A tyrosine in a loop, just ahead of a β-strand near the C-terminus, is the most distinctive residue of the site considered here. It belongs to the target, a lipocalin-like domain-containing protein from Allomuricauda, and the binder is a minibinder of 83 residues. Every structure and binding outcome described here is computed rather than measured.

Target sequence: MKKISWALALLIMVTFAACSSDDGPASQNRNMKYELTGNYSGEITVIYSDEGGNQQIAETSSLPWSKSVTIDGDVPVVVLGVGNSVTNPGNEGETTVLKIYSGKRVVEESSVTAISDGYMNFSITYEFD

Starting binder sequence: KKLSKKEKQALFIKVFSKFSNSAVEELKNEVDGKIISEALFKGYFITQENFDDYADEYEGNEEKIYEAFDEAFKKLVEEIKKQ

In silico complex, binder last:
């Protein structure tokens, strides 16, 4: 037991070093970025998850827009959402592209096309493992 | 059966995201878009405030929770139209 267990432990450590290179810590990277791109010309109300998993509201009248947030380890899901402003909507047919990054990796992406009178409402979510 | 905090949080975000994405399509030809936007904004905070009770009451059933949100949202739309 004792001699074999020590040798087995060394073998396991070498195997873990070889296998653990890029997927585990990077795939659970909580350094998140929310990003909006596209050609929507109106003011956008943005809803996004903060560090503690609470939703915050921002407003932007220019694209691209982004926000970087380090998400606490006990937060299971984040959201990125957009809505048109009441007083300054864009135009029908204009798009907003929503992305969520984990580190450098795009983990969620979608788009919304504004309807008549420039109204839009859309959101995407990402669930941590 | 009782949902964990993690399950409730995930369920709220998923259900509200599906609901809000659908609500514009359903009402866009019948209701002024500014009324829809105001109702969605107010509805977000009301549903967030009450979501733990809804999740427990419906045992995490997404369709029943969605229908409850939709019913409350349509009431908000009618109330805002009266203003």
């Amino acid at each position: 037991m004792k001699k074999i267990s020590w040798a087995l432990a060394l073998l396991i450590m070498v195997t873990f070093a070889a296998c653990s290179s890029d997927d585990g810590p990077a795939s659970q990277n909580r350094n998140m970025k929310y990003e909006l791109t596209g050609n929507y010309s109106g003011e956008i109300t943005v809803i996004y998850s903060d560090e503690g998993g609470n939703q915050q509201i921002a407003e932007t009248s220019s694209l691209p827009w982004s926000k970087s947030v380090t998400i606490d380890g006990d937060v299971p899901v984040v959201v990125l959402g957009v809505g048109n402003s009441v007083t300054n909507p864009g135009n029908e047919g204009e798009t907003t592209v929503l992305k969520i990054y984990s580190g450098k990796r795009v983990v969620e992406e979608s788009s919304v096309t504004a309807i008549s009178d420039g109204y839009m409402n859309f959101s995407i979510t990402y669930e941590f493992d | 059966k009782k949902l964990s905090k993690k399950e409730k949080q995930a369920l709220f975000i998923k259900v509200f995201s599906k609901f809000s994405n659908s609500a514009v399509e359903e009402l866009k030809n019948e209701v002024d878009g500014k009324i829809i936007s105001e109702a969605l904004f107010k509805g977000y905070f009301i549903t967030q405030e009450n979501f733990d009770d809804y999740a427990d009451e419906y045992e995490g059933n997404e369709e029943k929770i969605y229908e409850a949100f939709d019913e409350a949202f349509k009431k908000l739309v009618e109330e805002i139209k009266k203003q």

Each candidate carries one binder mutation and is compared with the current lead, the best design up to that point. The first lead is the starting binder, for which no reliable pose is predicted.

## Candidate 1: Asp32Glu

When Asp32Glu is introduced into the starting binder, predicted binding holds roughly steady. The mutation lengthens a loop side chain by one methylene and keeps its negative charge. The glutamate only grazes target Ser116, apparently too little to matter, and Asp32 stays.

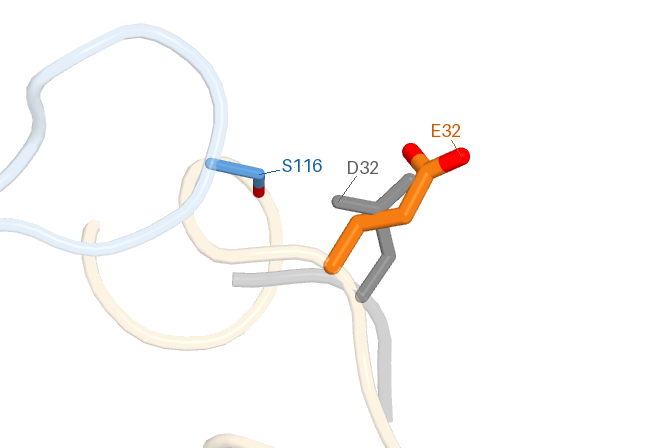
Asp32Glu beside target Ser116, with the old side chain in gray, the new one in orange and target residues in blue. In every panel, a dashed line is a polar contact in that particular model; only those that persist from model to model count as bonds in the text.

## Candidate 2: Lys6Arg

Swapped into the current lead, Lys6Arg does not appreciably alter predicted binding. Both residues place a long, positively charged side chain on helix 1. Neither yields a trustworthy pose, so there are no contacts to compare, and the lysine is kept.

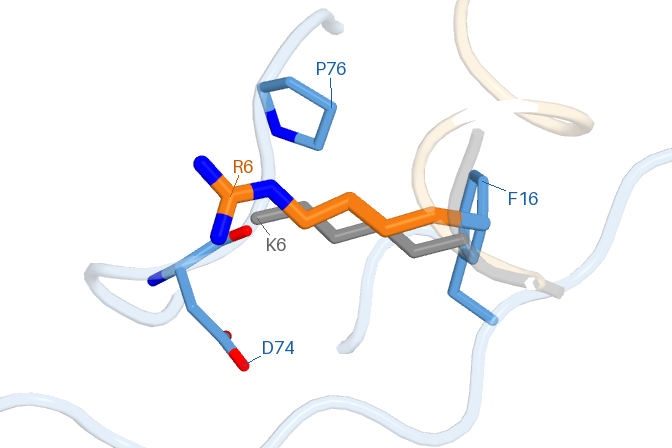
Lys6Arg with target Phe16, Asp74 and Pro76.

## Candidate 3: Leu40Ile

With Leu40Ile included, the binder is expected to underperform the current lead. The pose is uncertain before and after, so contacts offer no explanation. Isoleucine branches at the β-carbon and generally suits helices less well than leucine, which may count against it in helix 2. Leu40 remains.

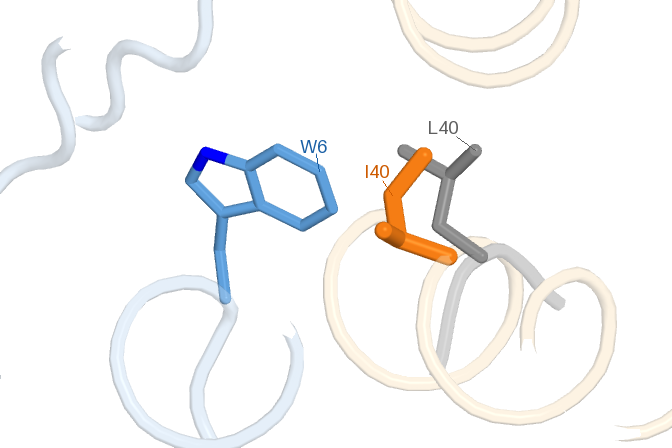
Leu40Ile with target Trp6.

## Candidate 4: Asn61Ser

According to the prediction, the Asn61Ser variant binds the target better than the current lead. The complex now has a pose that can be interpreted, yet the serine, in a binder loop, makes no lasting contact with the target. The benefit is presumably indirect, perhaps through the conformation of the loop. This candidate becomes the lead.

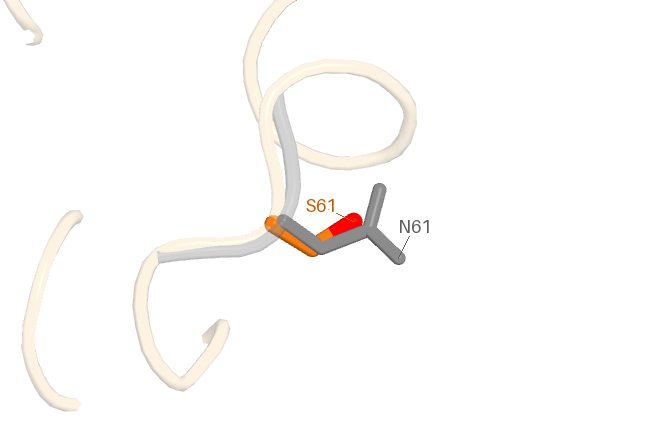
Asn61Ser, with no target residue near enough to be drawn.

## Candidate 5: Gln9Asn

When Gln9Asn is added to the current lead, predicted binding improves greatly. In helix 1, the glutamine lies against target Phe16 and hydrogen-bonds to target Asn54 and the backbone of target Gly53. Asparagine, one methylene shorter, keeps the Gly53 bond, gives up the other contacts and bonds to target Gln55.

The pose shifts, and helix 2 gains packing: binder Glu38 against target Val86, binder Phe41 against target Thr45, and binder Tyr44 against target Ile47. A plausible reading is that the shorter amide preserves a polar anchor while letting both helices settle onto the strands. The new lead carries Asn61Ser+Gln9Asn.

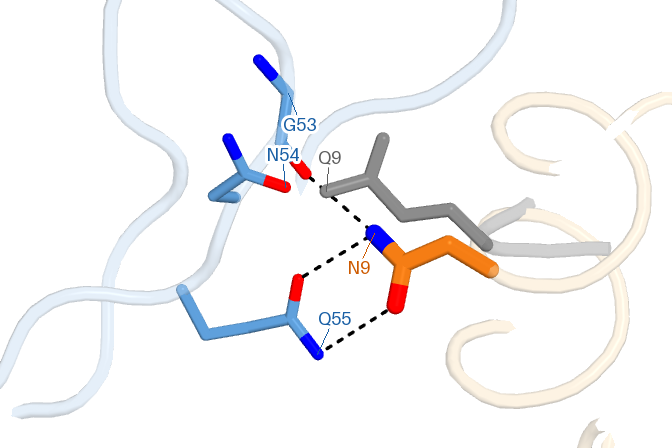
Gln9Asn with target Gly53, Asn54 and Gln55.

## Candidate 6: Ser37Asn

Placed in the current lead, Ser37Asn severely impairs predicted binding. Like the serine, the asparagine rests against target Tyr119, but the binder moves, separating its Glu38 from target Val86 and its Tyr44 from target Ile47. There may be too little room for a larger side chain at this point on helix 2. The mutation is dropped.

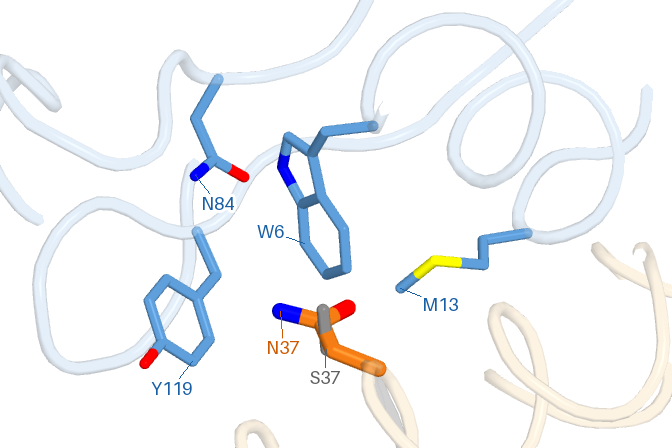
Ser37Asn with target Trp6, Met13, Asn84 and Tyr119.

## Candidate 7: Gln48Leu

A binder carrying Gln48Leu is expected to fall far behind the current lead. Both side chains merely brush target Gln55 from helix 2, so the added hydrophobicity buys no packing. In the shifted pose, binder Lys6 loses its hydrogen bond to the backbone of target Gly52, and binder Glu38 leaves target Val86. Gln48 stays, although its own contact hardly explains the difference.

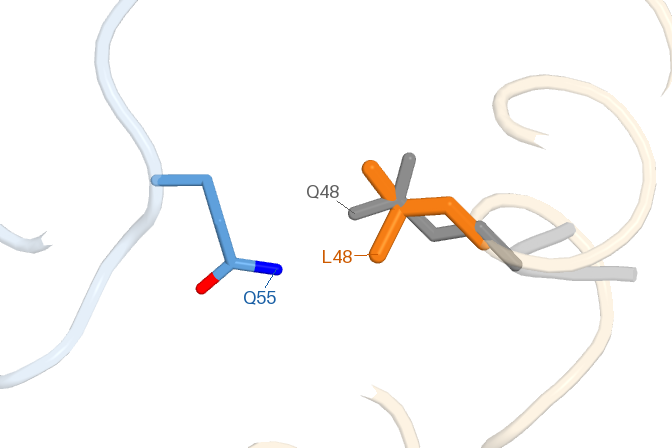
Gln48Leu with target Gln55.

## Candidate 8: Leu40Val

The Leu40Val variant is predicted to bind much worse than the current lead. Leucine packs against target Asn121, whereas with valine no dependable pose is found. Valine is shorter and, like isoleucine, β-branched, so it may both fall short of the target and weaken helix 2. The leucine is retained.

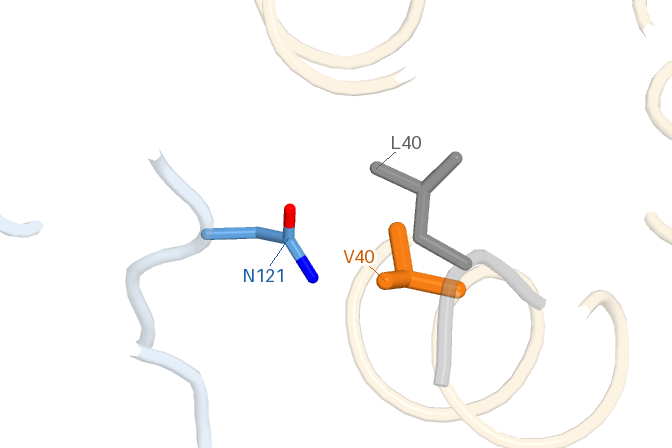
Leu40Val with target Asn121.

## Candidate 9: Lys2Gly

When Lys2Gly enters the current lead, computed binding declines sharply. Neither residue, in the binder's N-terminal loop, has a persistent target contact. The pose nevertheless moves: binder Ser37 gains a hydrogen bond to target Asn84, while binder Tyr44 loses its bond to target Gln55 and binder Glu38 parts from target Val86. Added flexibility or lost charge could be responsible, but the contacts cannot say. Lys2 is kept.

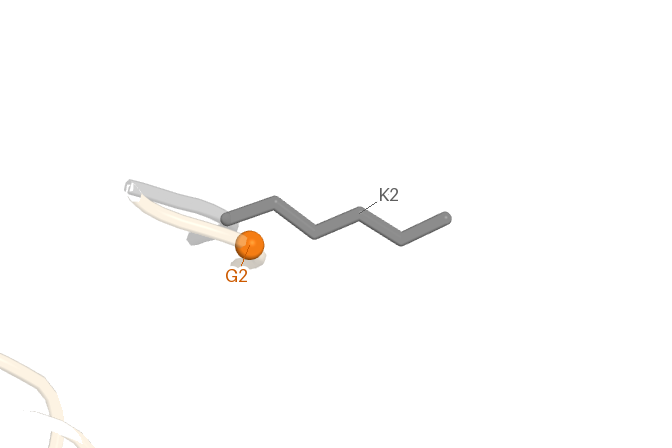
Lys2Gly, with no target residue within drawing range.

## Candidate 10: Ser22Lys

Swapped into the current lead, Ser22Lys weakens predicted binding. This helix 1 position holds no steady target contact with either residue, so the new positive charge finds no partner across the interface. The binder shifts and its Glu38 comes off target Val86, for no evident local reason. The lead is unchanged.

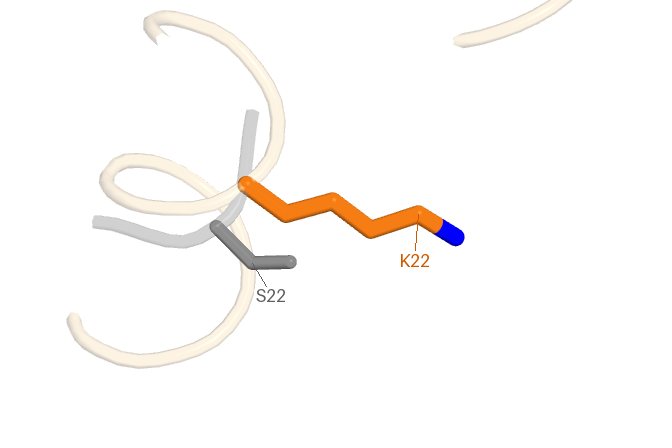
Ser22Lys, which has no target residue close enough to show.

## Candidate 11: Leu40Trp

As long as Leu40Trp is included, the binder is expected to trail the current lead by a wide margin. Leucine touches target Asn121, and the indole extends this to target Ile47, Val82 and Phe122. The pose shifts and binder Ser37 gains a hydrogen bond to target Asn121, but binder Glu38 and Tyr44 lose their links to target Val86 and Gln55, respectively.

Binder Asp32 also moves away from the like-charged target Asp117, without rescuing the result. The large ring probably wins its local contacts by displacing the rest of helix 2, and Leu40 stays.

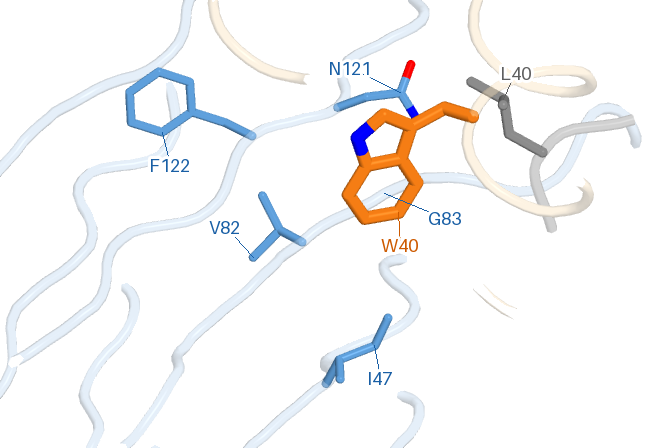
Leu40Trp among target Ile47, Val82, Gly83, Asn121 and Phe122.

## Candidate 12: Glu26Lys

According to the prediction, the Glu26Lys variant binds far more weakly than the current lead. The charge reversal falls on a helix 1 position with no stable target contact before or after, so any effect seems indirect. As the binder moves, its Asp32 leaves target Asp117, its Glu38 leaves target Val86, and its Tyr44 stops bonding to target Gln55. The mutation is discarded.

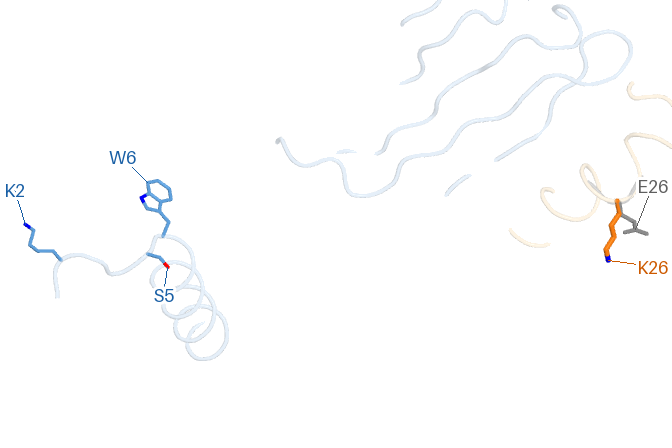
Glu26Lys with target Lys2, Ser5 and Trp6.

## Candidate 13: Glu30Gln

When Glu30Gln is introduced, predicted binding drops steeply from that of the current lead. The mutation removes a negative charge from the loop between helices 1 and 2 while nearly preserving shape. Neither residue consistently touches the target, leaving unexplained a shift that separates binder Glu38 from target Val86. Glu30 remains.

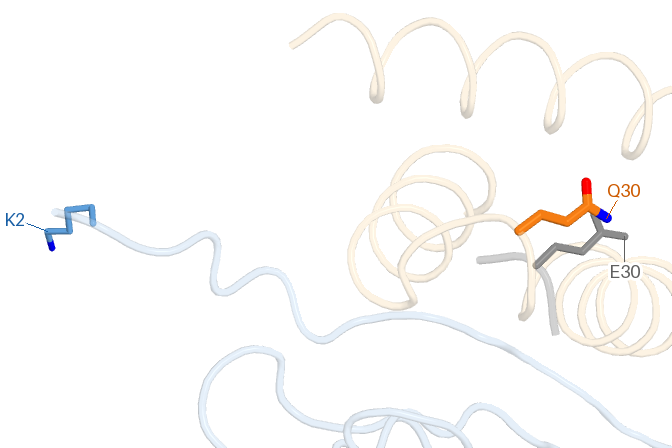
Glu30Gln with target Lys2.

## Candidate 14: Ser37Asp

Substituted into the current lead, Ser37Asp greatly impairs modelled binding. Aspartate keeps the serine's packing against target Tyr119 and adds hydrogen bonds to that residue and to target Ser5, but it does so in a different pose altogether. Since neutral asparagine also fares badly here, size is a likelier common cause than charge. Ser37 is kept.

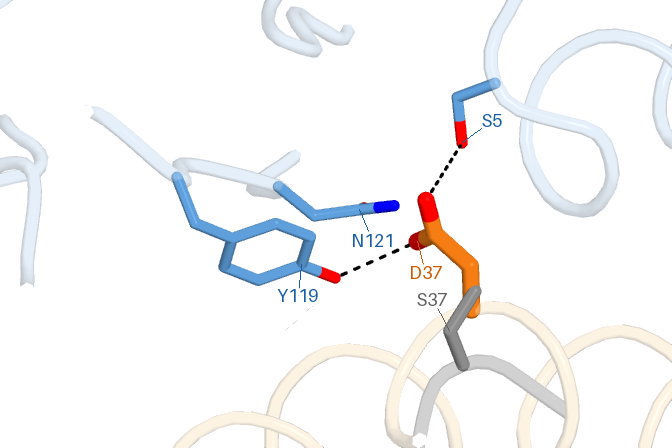
Ser37Asp with target Ser5, Tyr119 and Asn121.

## Candidate 15: Gln48Met

With Gln48Met, the binder is expected to perform far below the current lead. Where glutamine only skims target Gln55, methionine packs against it and against target Val14, in the hydrophobic N-terminal stretch. In the shifted pose, binder Ile46 meets target Ala9 and binder Ser37 bonds to target Asn84. Binder Glu38 and Tyr44 lose their contacts with target Val86 and Gln55, and binder Asp32 leaves target Asp117.

Together with the leucine result, this suggests that position 48 is better left polar. The glutamine stays.

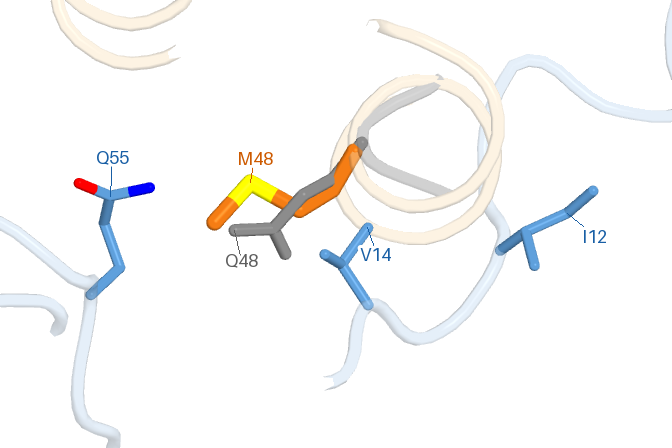
Gln48Met with target Ile12, Val14 and Gln55.

## Candidate 16: Phe45Leu

The Phe45Leu variant binds much worse than the current lead in the prediction. Phenylalanine packs from helix 2 onto target Ile57, whereas leucine loses that contact and only grazes target Leu11 and Ile12. Binder Ser37 and Ile46 pick up target Asn84 and Ala9 as the pose shifts, but binder Glu38 leaves target Val86. Binder Lys6 and Ser17 also lose their hydrogen bonds to the backbone at target Gly52 and Ser123. The ring's reach probably helps seat both helices, and Phe45 is retained.

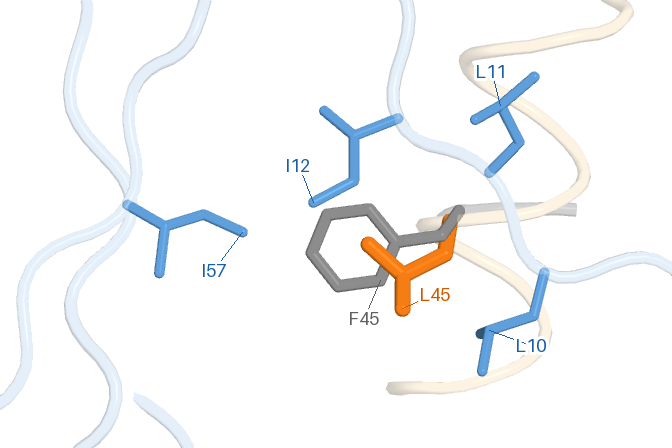
Phe45Leu with target Leu10, Leu11, Ile12 and Ile57.

## Candidate 17: Lys34Arg

When Lys34Arg is introduced into the current lead, predicted binding falls heavily. Both residues are positive and pack against target Tyr119 from the start of helix 2, but the broader guanidinium group may sit differently there. The shifted binder gains contacts from its Ser37 to target Asn84 and from its Tyr54 to target Trp6. It loses those from its Lys6, Glu38 and Phe41 to target Gly52, Val86 and Thr45, respectively. Lys34 stays.

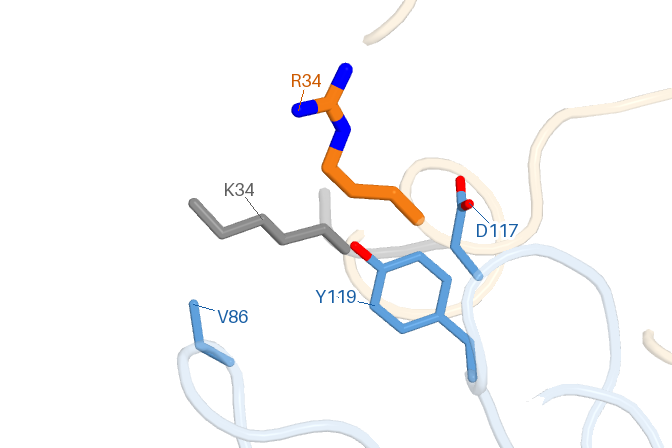
Lys34Arg with target Val86, Asp117 and Tyr119.

## Candidate 18: Ala10Thr

Swapped into the current lead, Ala10Thr strongly reduces predicted binding. Threonine touches target Pro76 and Val77 just as alanine does, but the pose moves. Binder Ile13 comes off target Thr125, binder Lys14 no longer packs on target Val77, and binder Tyr44 loses its bond to target Gln55. The branched side chain probably wedges helix 1 away from a surface that a methyl group fits closely. Ala10 is kept.

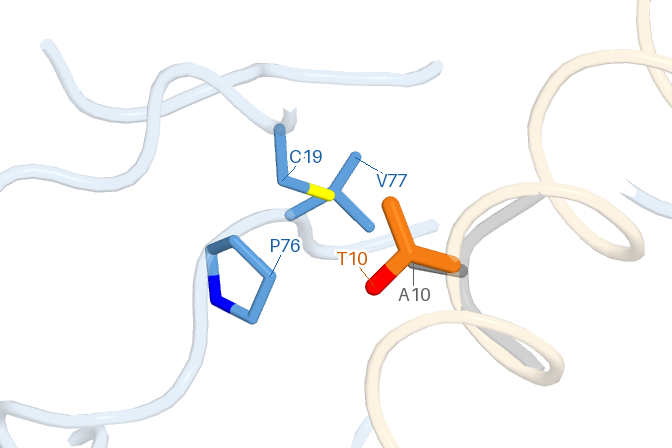
Ala10Thr with target Cys19, Pro76 and Val77.

## Candidate 19: Tyr44Ile

A binder that includes Tyr44Ile is expected to lag far behind the current lead. Tyrosine both packs on target Ile47 and hydrogen-bonds to target Gln55. Isoleucine, shorter and without a hydroxyl, does neither and lies against target Ala9.

The pose shifts so that binder Phe12 and Phe16 meet target Met13 and binder Phe41 meets target Ile4. Meanwhile binder Glu38, Phe41 and Phe45 release target Val86, Thr45 and Ile57, respectively. Packing on the N-terminal stretch appears to be a poor substitute for these contacts, and Tyr44 remains.

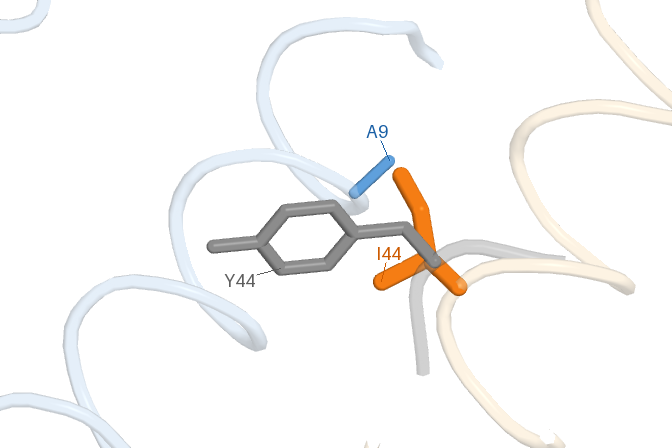
Tyr44Ile with target Ala9.

## The final design and what the target favors

The best design overall is candidate 5, carrying Asn61Ser+Gln9Asn. It is predicted to bind far better than the starting binder, with a confidently modelled interface.

Final binder sequence: KKLSKKEKNALFIKVFSKFSNSAVEELKNEVDGKIISEALFKGYFITQENFDDYADEYEGSEEKIYEAFDEAFKKLVEEIKKQ

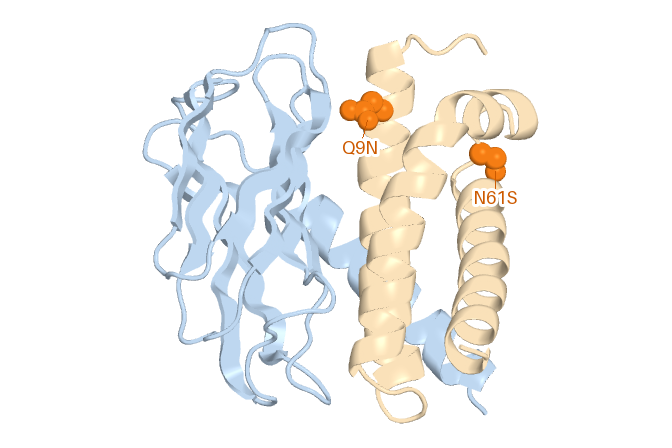
The final complex, with the target in pale blue, the binder in pale orange and the side chains that differ from the start as orange spheres.

On helix 1, the predictions favor a short amide at position 9, bonding to target Gly53 and Gln55, and a small residue at position 10, against target Pro76 and Val77. Binder Lys6 and Lys14 form salt bridges with target Asp74 and Glu127, and binder Ile13 packs on target Gln55, Val79 and Thr125. Further along, binder Ser17 and Asn21 hydrogen-bond to target Ser123, while binder Val24 and Lys28 cover target Ile115. These supporting roles come from the modelled structure and are not tested by mutation in this pose.

On helix 2, the predictions favor lysine at 34 and a small serine at 37 against target Tyr119, and leucine at 40 against target Asn121. Aromatic rings at 41, 44 and 45 meet target Thr45, Ile47 and Ile57, with Tyr44 also bonding to target Gln55, although position 41 is untested. Contact between binder Glu38 and target Val86 disappears in most of the weaker variants of this lead, and may mark the favored pose rather than cause it.

The predictions disfavor larger residues at binder positions 10 and 37, β-branched or very bulky ones at 40, aliphatic replacements at 44 and 45, and hydrophobic ones at 48. They also argue for keeping Lys2, Ser22, Glu26, Glu30 and Ser61, although none steadily touches the target. Above all, they favor side chains that keep both helices seated on the strands over those that add local contacts while moving the binder.